# Design review: a minibinder for a PaaI family thioesterase

The target is a PaaI family thioesterase from Paracoccaceae.

Target sequence: MSNRSLTGQIDFDVTGVNAQEARGEMPVGPGILNPFGTIHAGALVWFADVIATNLVLGGEQPQEDMDSFPVAVTLNAQLLKNRRDGVLSATARWLRKGRRISTVRTQVCDADGVMLLDLTSTHITARPA

Starting binder sequence: HVERYRFDAVHEADDGSDLRYVIDVVLRDDHTSITITAERGYPSFAALLFAFLRSPEAQERPAIPFERAFARLQ

The two are predicted to dock like this:
Amino acid sequence: MSNRSLTGQIDFDVTGVNAQEARGEMPVGPGILNPFGTIHAGALVWFADVIATNLVLGGEQPQEDMDSFPVAVTLNAQLLKNRRDGVLSATARWLRKGRRISTVRTQVCDADGVMLLDLTSTHITARPA
Amino acid sequence: HVERYRFDAVHEADDGSDLRYVIDVVLRDDHTSITITAERGYPSFAALLFAFLRSPEAQERPAIPFERAFARLQ
């Protein structure tokens, strides 16, 4: 798809979504660097949040449940390492998939497997089963 | 060493209502923790964080040097 090549902004792809996880890739380009030449904290969190949201939405189609929309309630980000280049990968997985409340953990790593961000988010799934 | 910052902020939602939220930042020697909590659910707290970091409030306070601290993580 074409949500990748933004004009010098955040450029990433959602590369896979299934019932257990969602994945994405983000190259480290000029549009996400801070004045120190490393990745903006906001760009990392944004990338991870989008991947987590894709897991919560299931990646398929919105539910026919008319008023069911997932919304975030809290977000916690642990920023652990930074980089100046390369390609980052994000993996979002359930910590708990509840009927009303779900918690997702999303980890962003570099190509060597070093974790840069560990994101935990809690979502309200509006329609119980 | 641990430094802690708390920001109370307001976001005008698309429907014209106000969304009050809190950003808690904890800077540690080897990592940074950011927590965002709001008075009600919102589709993207990452968007709230991104908007806050660009706000005059965030730019006018004694610097939260977390971009600088984050840049230095090994």

Every structure and effect reported here is a computed prediction, not a measurement.

## Trial 1: Thr37 to Ser and Glu67 to Asn

Together, Thr37 to Ser and Glu67 to Asn are predicted to be neutral for affinity, so the starting binder remains the parent sequence. Strand 3 position 37 only grazes the target either way. In helix 2, Asn67 gives up glutamate's hydrogen bonds to target Asn34 and the Ala41 backbone, suggesting that these are dispensable.

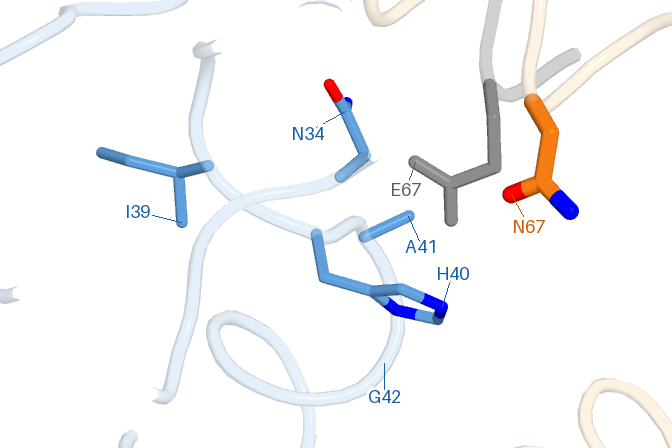
Glu67 to Asn, with the old side chain gray, the new one orange, and target residues including Asn34, His40 and Ala41 blue. Only one of the repeated predictions is pictured each time, with dashes for its possible hydrogen bonds; the description keeps to bonds found in a majority of the models.

## Trial 2: Ile34 to Pro

What Ile34 to Pro produces is far weaker predicted binding, and it is dropped. In strand 3, Ile34 pairs its backbone with target Ala77 and rests against target Leu79. The variant cannot be placed reliably on the target. Proline lacks an amide hydrogen and probably disrupts the strand pairing.

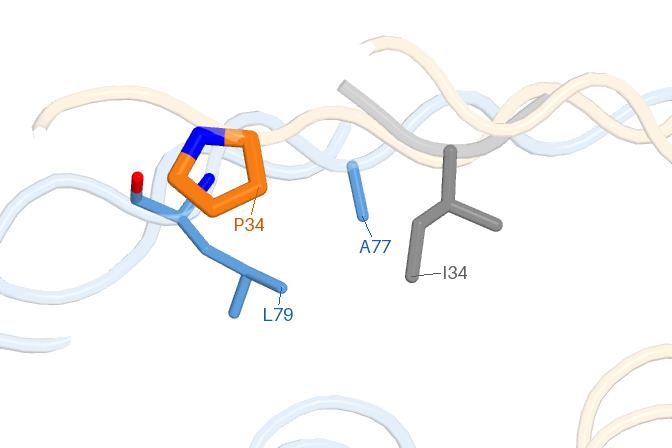
Ile34 to Pro, overlaid on the parent's pose beside target Ala77 and Leu79.

## Trial 3: Phe45 to Tyr

Computed against the parent sequence, Phe45 to Tyr is flat for binding and is not kept. This helix 1 ring lies along target residues Ala72 through Leu75. Tyrosine adds a hydrogen bond to the target's Val73 backbone but loses the Ala72 contact, possibly an even trade.

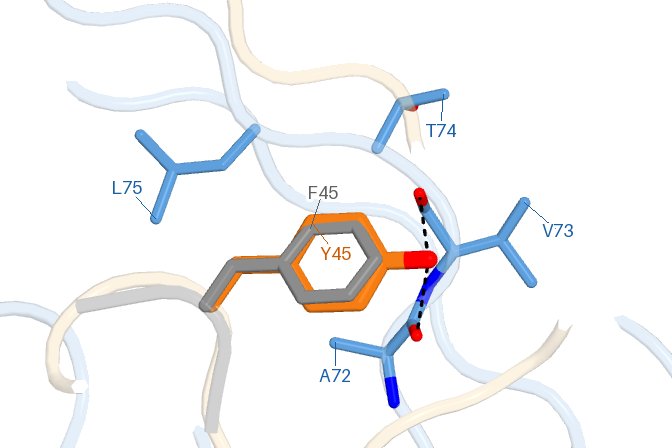
Phe45 to Tyr beside target Ala72, Val73, Thr74 and Leu75.

## Trial 4: Phe45 to Leu

The Phe45 to Leu replacement enhances predicted affinity and enters the parent sequence. Leucine covers the same target stretch, while binder Ala38 gains a backbone hydrogen bond with target Val73. Binder Pro43 and Gln74 also reach target Val71 and Arg84, respectively. A smaller side chain may let the neighboring strands settle together.

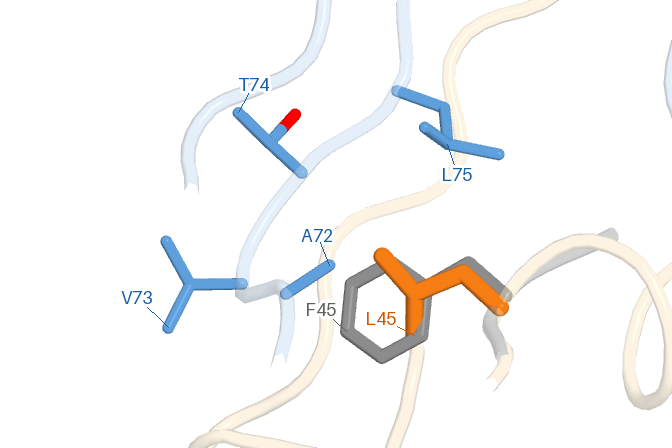
Phe45 to Leu beside target Ala72, Val73, Thr74 and Leu75.

## Trial 5: Ala47 to Tyr

Ala47 to Tyr leaves predicted binding essentially unaltered and is not kept. In helix 1, alanine sits against target Trp46, which the larger tyrosine only brushes. Elsewhere, hydrogen bonds appear to target Asn76 and Asp49, perhaps offsetting lost contacts with target Thr38 and Arg84.

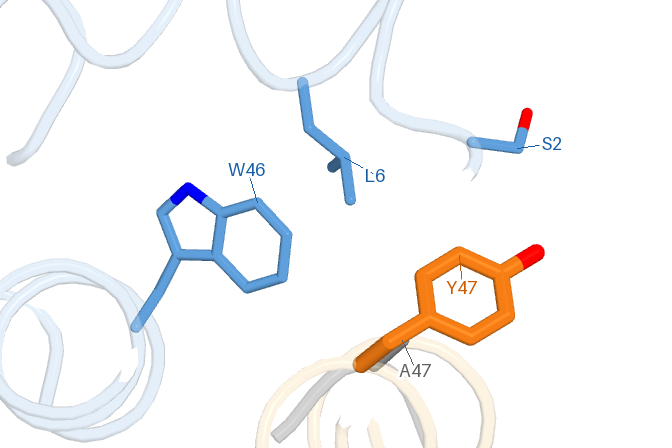
Ala47 to Tyr with target Ser2, Leu6 and Trp46.

## Trial 6: Ala71 to Ser

For Ala71 to Ser, the computed outcome is flat, and alanine stays. Serine preserves this helix 2 position's contacts with target Phe36 and Thr38 and adds hydrogen bonds to target Asn34 and Thr38. Those bonds may only repay the cost of taking a hydroxyl out of water.

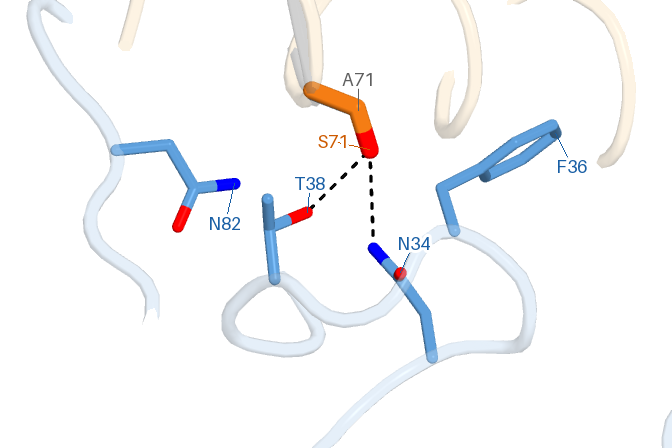
Ala71 to Ser among target Asn34, Phe36, Thr38 and Asn82.

## Trial 7: Leu53 to Met

The Leu53 to Met replacement is neutral for predicted affinity and is set aside. Both side chains merely skim target Gly42 from helix 1. Binder Ser44 gains a hydrogen bond to target Asp49, while binder Gln74 loses its hold on target Thr38, Asn82 and Arg84.

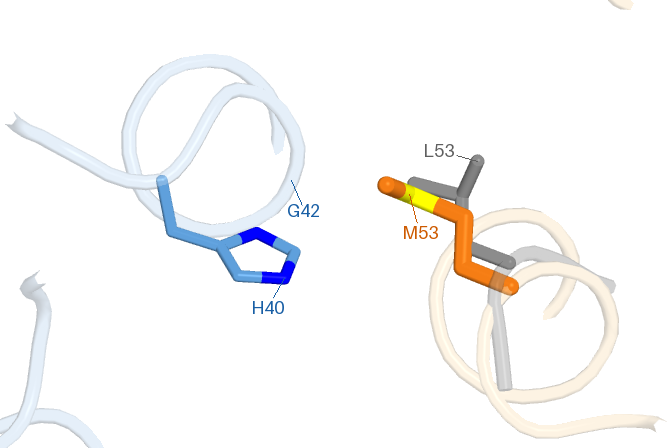
Leu53 to Met near target His40 and Gly42.

## Trial 8: Thr32 to Val and Phe66 to Thr

What Thr32 to Val and Phe66 to Thr jointly produce is tighter predicted binding, and both are carried forward. In strand 3, Val32 keeps threonine's backbone pairing and contact with target Leu79. In helix 2, Thr66 lets go of target Ala41, which binder Leu53 now meets. The contacts do not clearly explain the gain, and neither replacement can be credited alone.

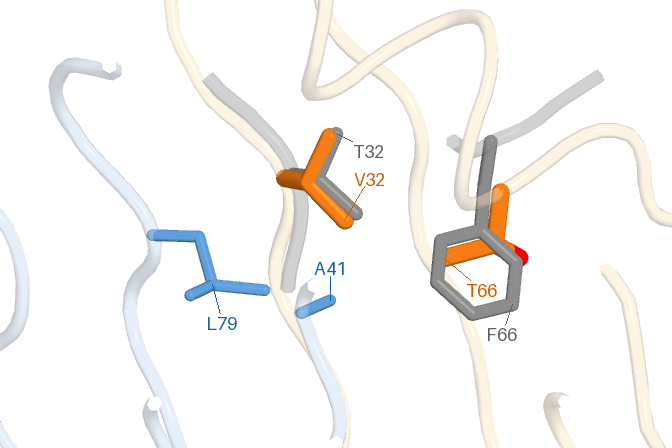
Thr32 to Val and Phe66 to Thr with target Ala41 and Leu79.

## Trial 9: Ile36 to Arg

Computed against the parent sequence, Ile36 to Arg is strongly negative for binding and is dropped. Arginine retains this strand 3 position's backbone bond and contact with target Leu75. However, binder Tyr42 loses its backbone bond to target Ala72, and binder Leu45 separates from target Ala72 and Val73. A long, charged side chain probably unsettles this nonpolar patch.

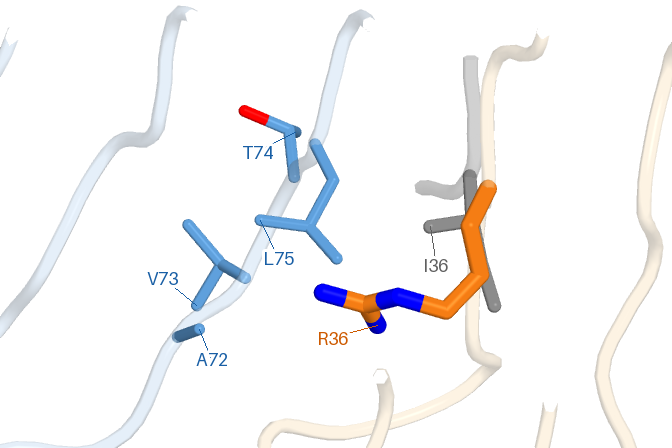
Ile36 to Arg beside target Ala72, Val73, Thr74 and Leu75.

## Trial 10: Leu45 to Pro

The Leu45 to Pro replacement is predicted to be neutral for affinity, so leucine stays. Proline still meets target Ala72 and Leu75, though no longer Val73 or Thr74. It is often tolerated at the start of a helix, and the result fits a preference here for compact, nonaromatic side chains.

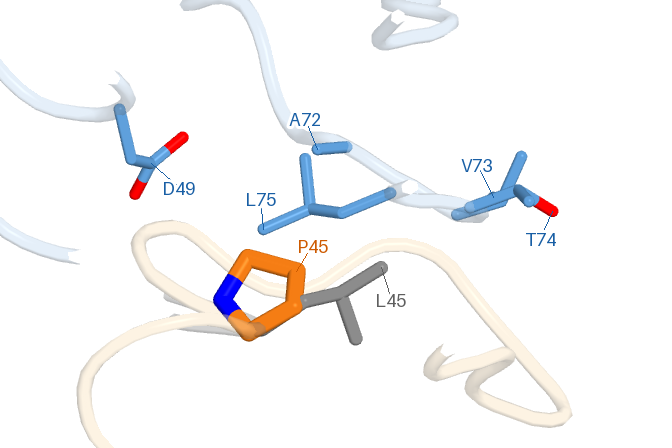
Leu45 to Pro with target Asp49 and Ala72 through Leu75.

## Trial 11: Ser33 to Trp

Ser33 to Trp produces no clear change in modelled binding and is not kept. Serine's hydrogen bond to target Gln78 gives way to a ring lying against target Asn76 and Gln78. This face of strand 3 seems to have room for bulk without rewarding it.

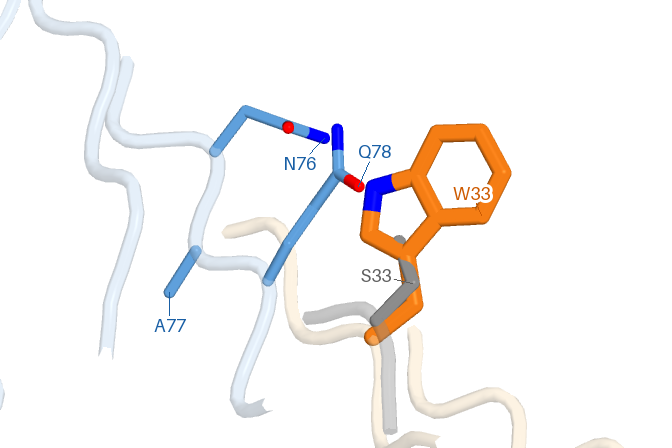
Ser33 to Trp beside target Asn76, Ala77 and Gln78.

## Trial 12: Leu73 to Trp

For Leu73 to Trp, the computed outcome is negative for binding, and leucine stays. This residue in the binder's terminal loop keeps its backbone bond with target Asn82 but loses contact with target Leu80 and Lys81. The rigid indole apparently cannot fit where leucine does.

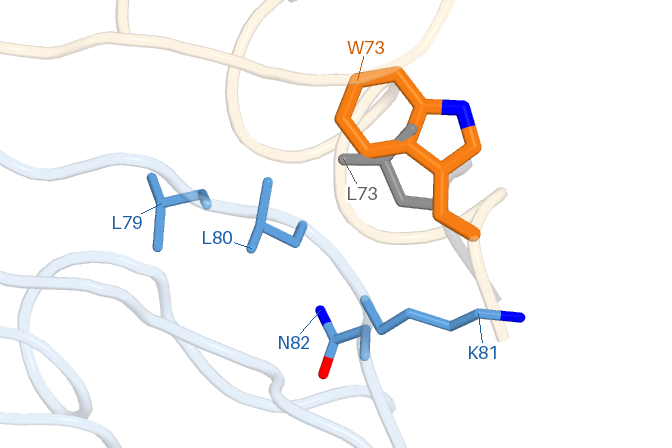
Leu73 to Trp beside target Leu80, Lys81 and Asn82.

## Trial 13: Phe50 to Ser

The Phe50 to Ser replacement reduces predicted affinity and is dropped. From helix 1, phenylalanine spans target Ile10 and Gly42. Serine hydrogen-bonds to the Gly42 backbone but falls short of Ile10, suggesting that nonpolar coverage matters more here than an added polar bond.

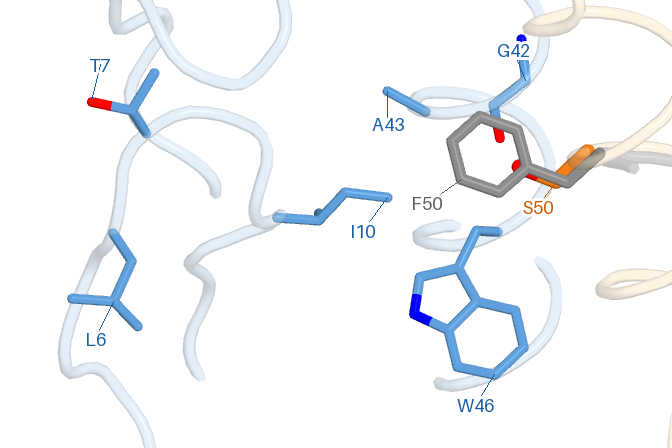
Phe50 to Ser with target Ile10, Gly42, Ala43 and Trp46.

## Trial 14: Phe50 to Gln and Glu67 to Ser

What Phe50 to Gln and Glu67 to Ser produce together is weaker predicted binding, and neither is kept. Gln50 touches target Gly42 and Trp46 but misses Ile10, while Ser67 disengages from target His40 and Ala41. Trials 1 and 13 point toward the lost ring as the cause, although this pair does not separate the effects.

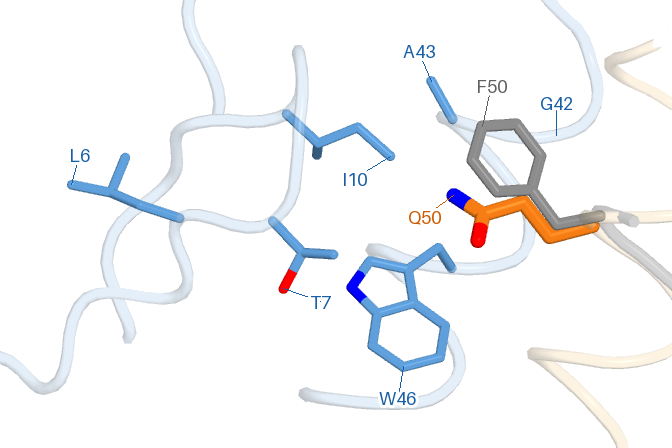
Phe50 to Gln with target Ile10, Gly42, Ala43 and Trp46.

## Trial 15: Phe70 to Gly

Computed against the parent sequence, Phe70 to Gly is negative for binding and is dropped. Phe70 nestles among target Ala41, Leu44, Leu79, Lys81 and Asn82, whereas glycine makes only glancing contact. Binder Glu67 also loses its grip on target Ala41. Removing the ring probably leaves a cavity and may loosen helix 2.

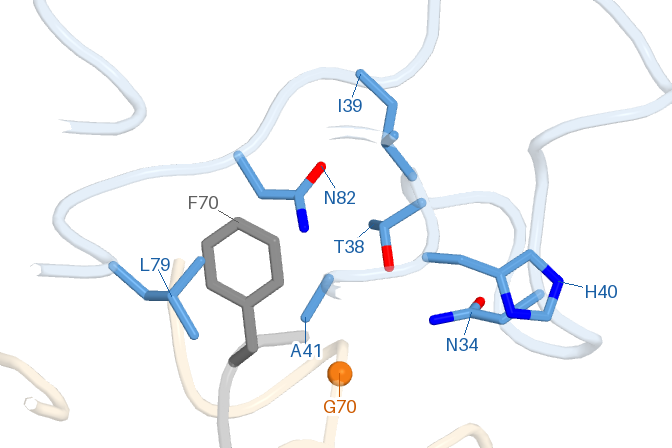
Phe70 to Gly with target Asn34, Thr38, Ala41, Leu79 and Asn82.

## Trial 16: Ala46 to Gly

The Ala46 to Gly replacement enhances predicted affinity and joins the parent sequence. Alanine leans on target Trp46 and Asp49, whereas glycine hydrogen-bonds to Asp49 through its backbone. Binder Ser44 also bonds to that aspartate, and binder Phe50 reaches target His40 and Trp46. Losing the methyl group may let helix 1 sit closer.

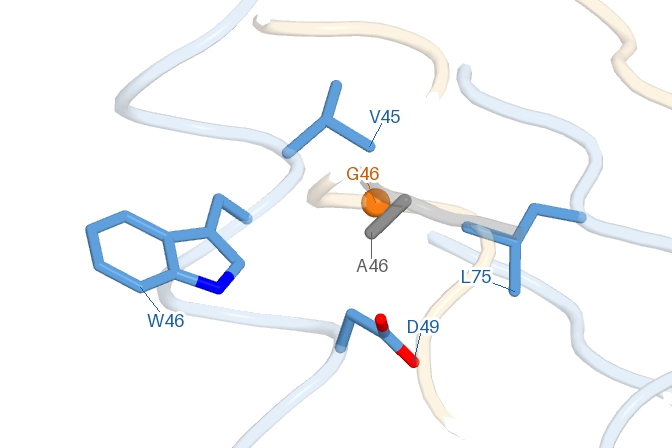
Ala46 to Gly beside target Val45, Trp46, Asp49 and Leu75.

## Trial 17: Pro43 to Met

Pro43 to Met leaves expected binding about the same, so proline stays. In the loop before helix 1, proline touches target Phe69 and Val71, while methionine meets only Phe69. The Val71 contact appears to contribute little.

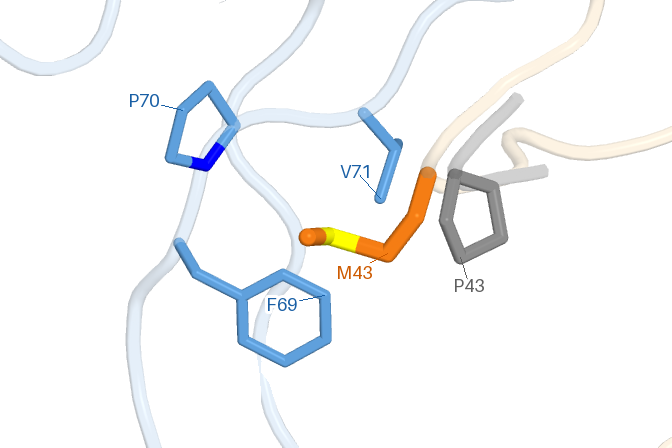
Pro43 to Met beside target Phe69, Pro70 and Val71.

## Trial 18: Thr35 to Asp

For Thr35 to Asp, the computed outcome is flat for binding, and threonine stays. Both residues hydrogen-bond from strand 3 to target Asn76, and aspartate also rests against it. The site seems to tolerate a negative charge without benefiting from it.

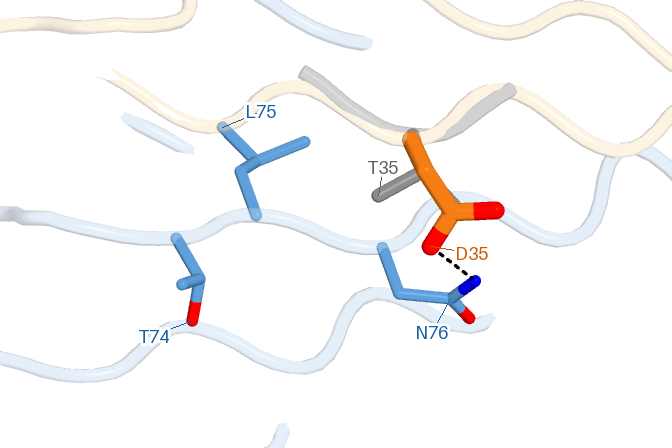
Thr35 to Asp beside target Thr74, Leu75 and Asn76.

## The best design and what the target wants

The best design combines Thr32 to Val, Phe45 to Leu, Ala46 to Gly and Phe66 to Thr. It is predicted to bind far better than the starting binder, with a confidently modelled interface.

Final binder sequence: HVERYRFDAVHEADDGSDLRYVIDVVLRDDHVSITITAERGYPSLGALLFAFLRSPEAQERPAIPTERAFARLQ

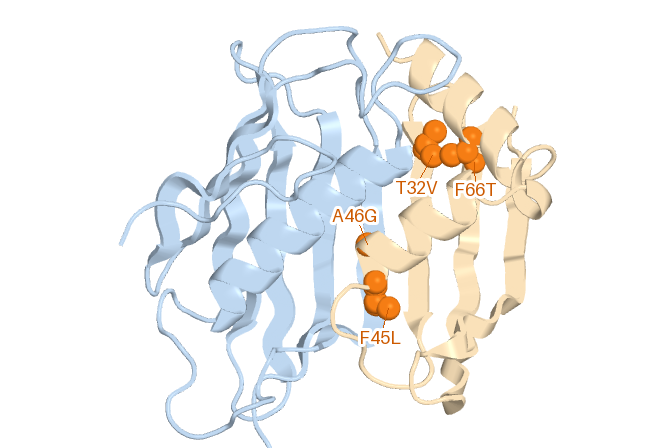
The final complex, with the target pale blue, the binder pale orange, and side chains that differ from the start as orange spheres.

The predictions favor a binder strand that pairs with target Val73 through Leu79, using the backbones of binder Val32, Ile34, Ile36 and Ala38. Nonpolar, strand-friendly side chains suit binder positions 34 and 36, where proline and arginine, respectively, bring the largest predicted losses.

Around that strand, they favor a compact nonpolar residue at binder position 45 and glycine at 46, facing target Asp49. Binder Phe50, Phe70 and Leu73 supply hydrophobic contacts worth preserving, so polar residues at 50, glycine at 70 and tryptophan at 73 are best avoided. Binder Val32 and Thr66 are supported only as a pair.

Binder positions 33, 35, 43, 47, 53 and 71 tolerate the replacements tried, as do 37 and 67 together. Overall, the predictions reward backbone pairing and close nonpolar fit more than added hydroxyl groups.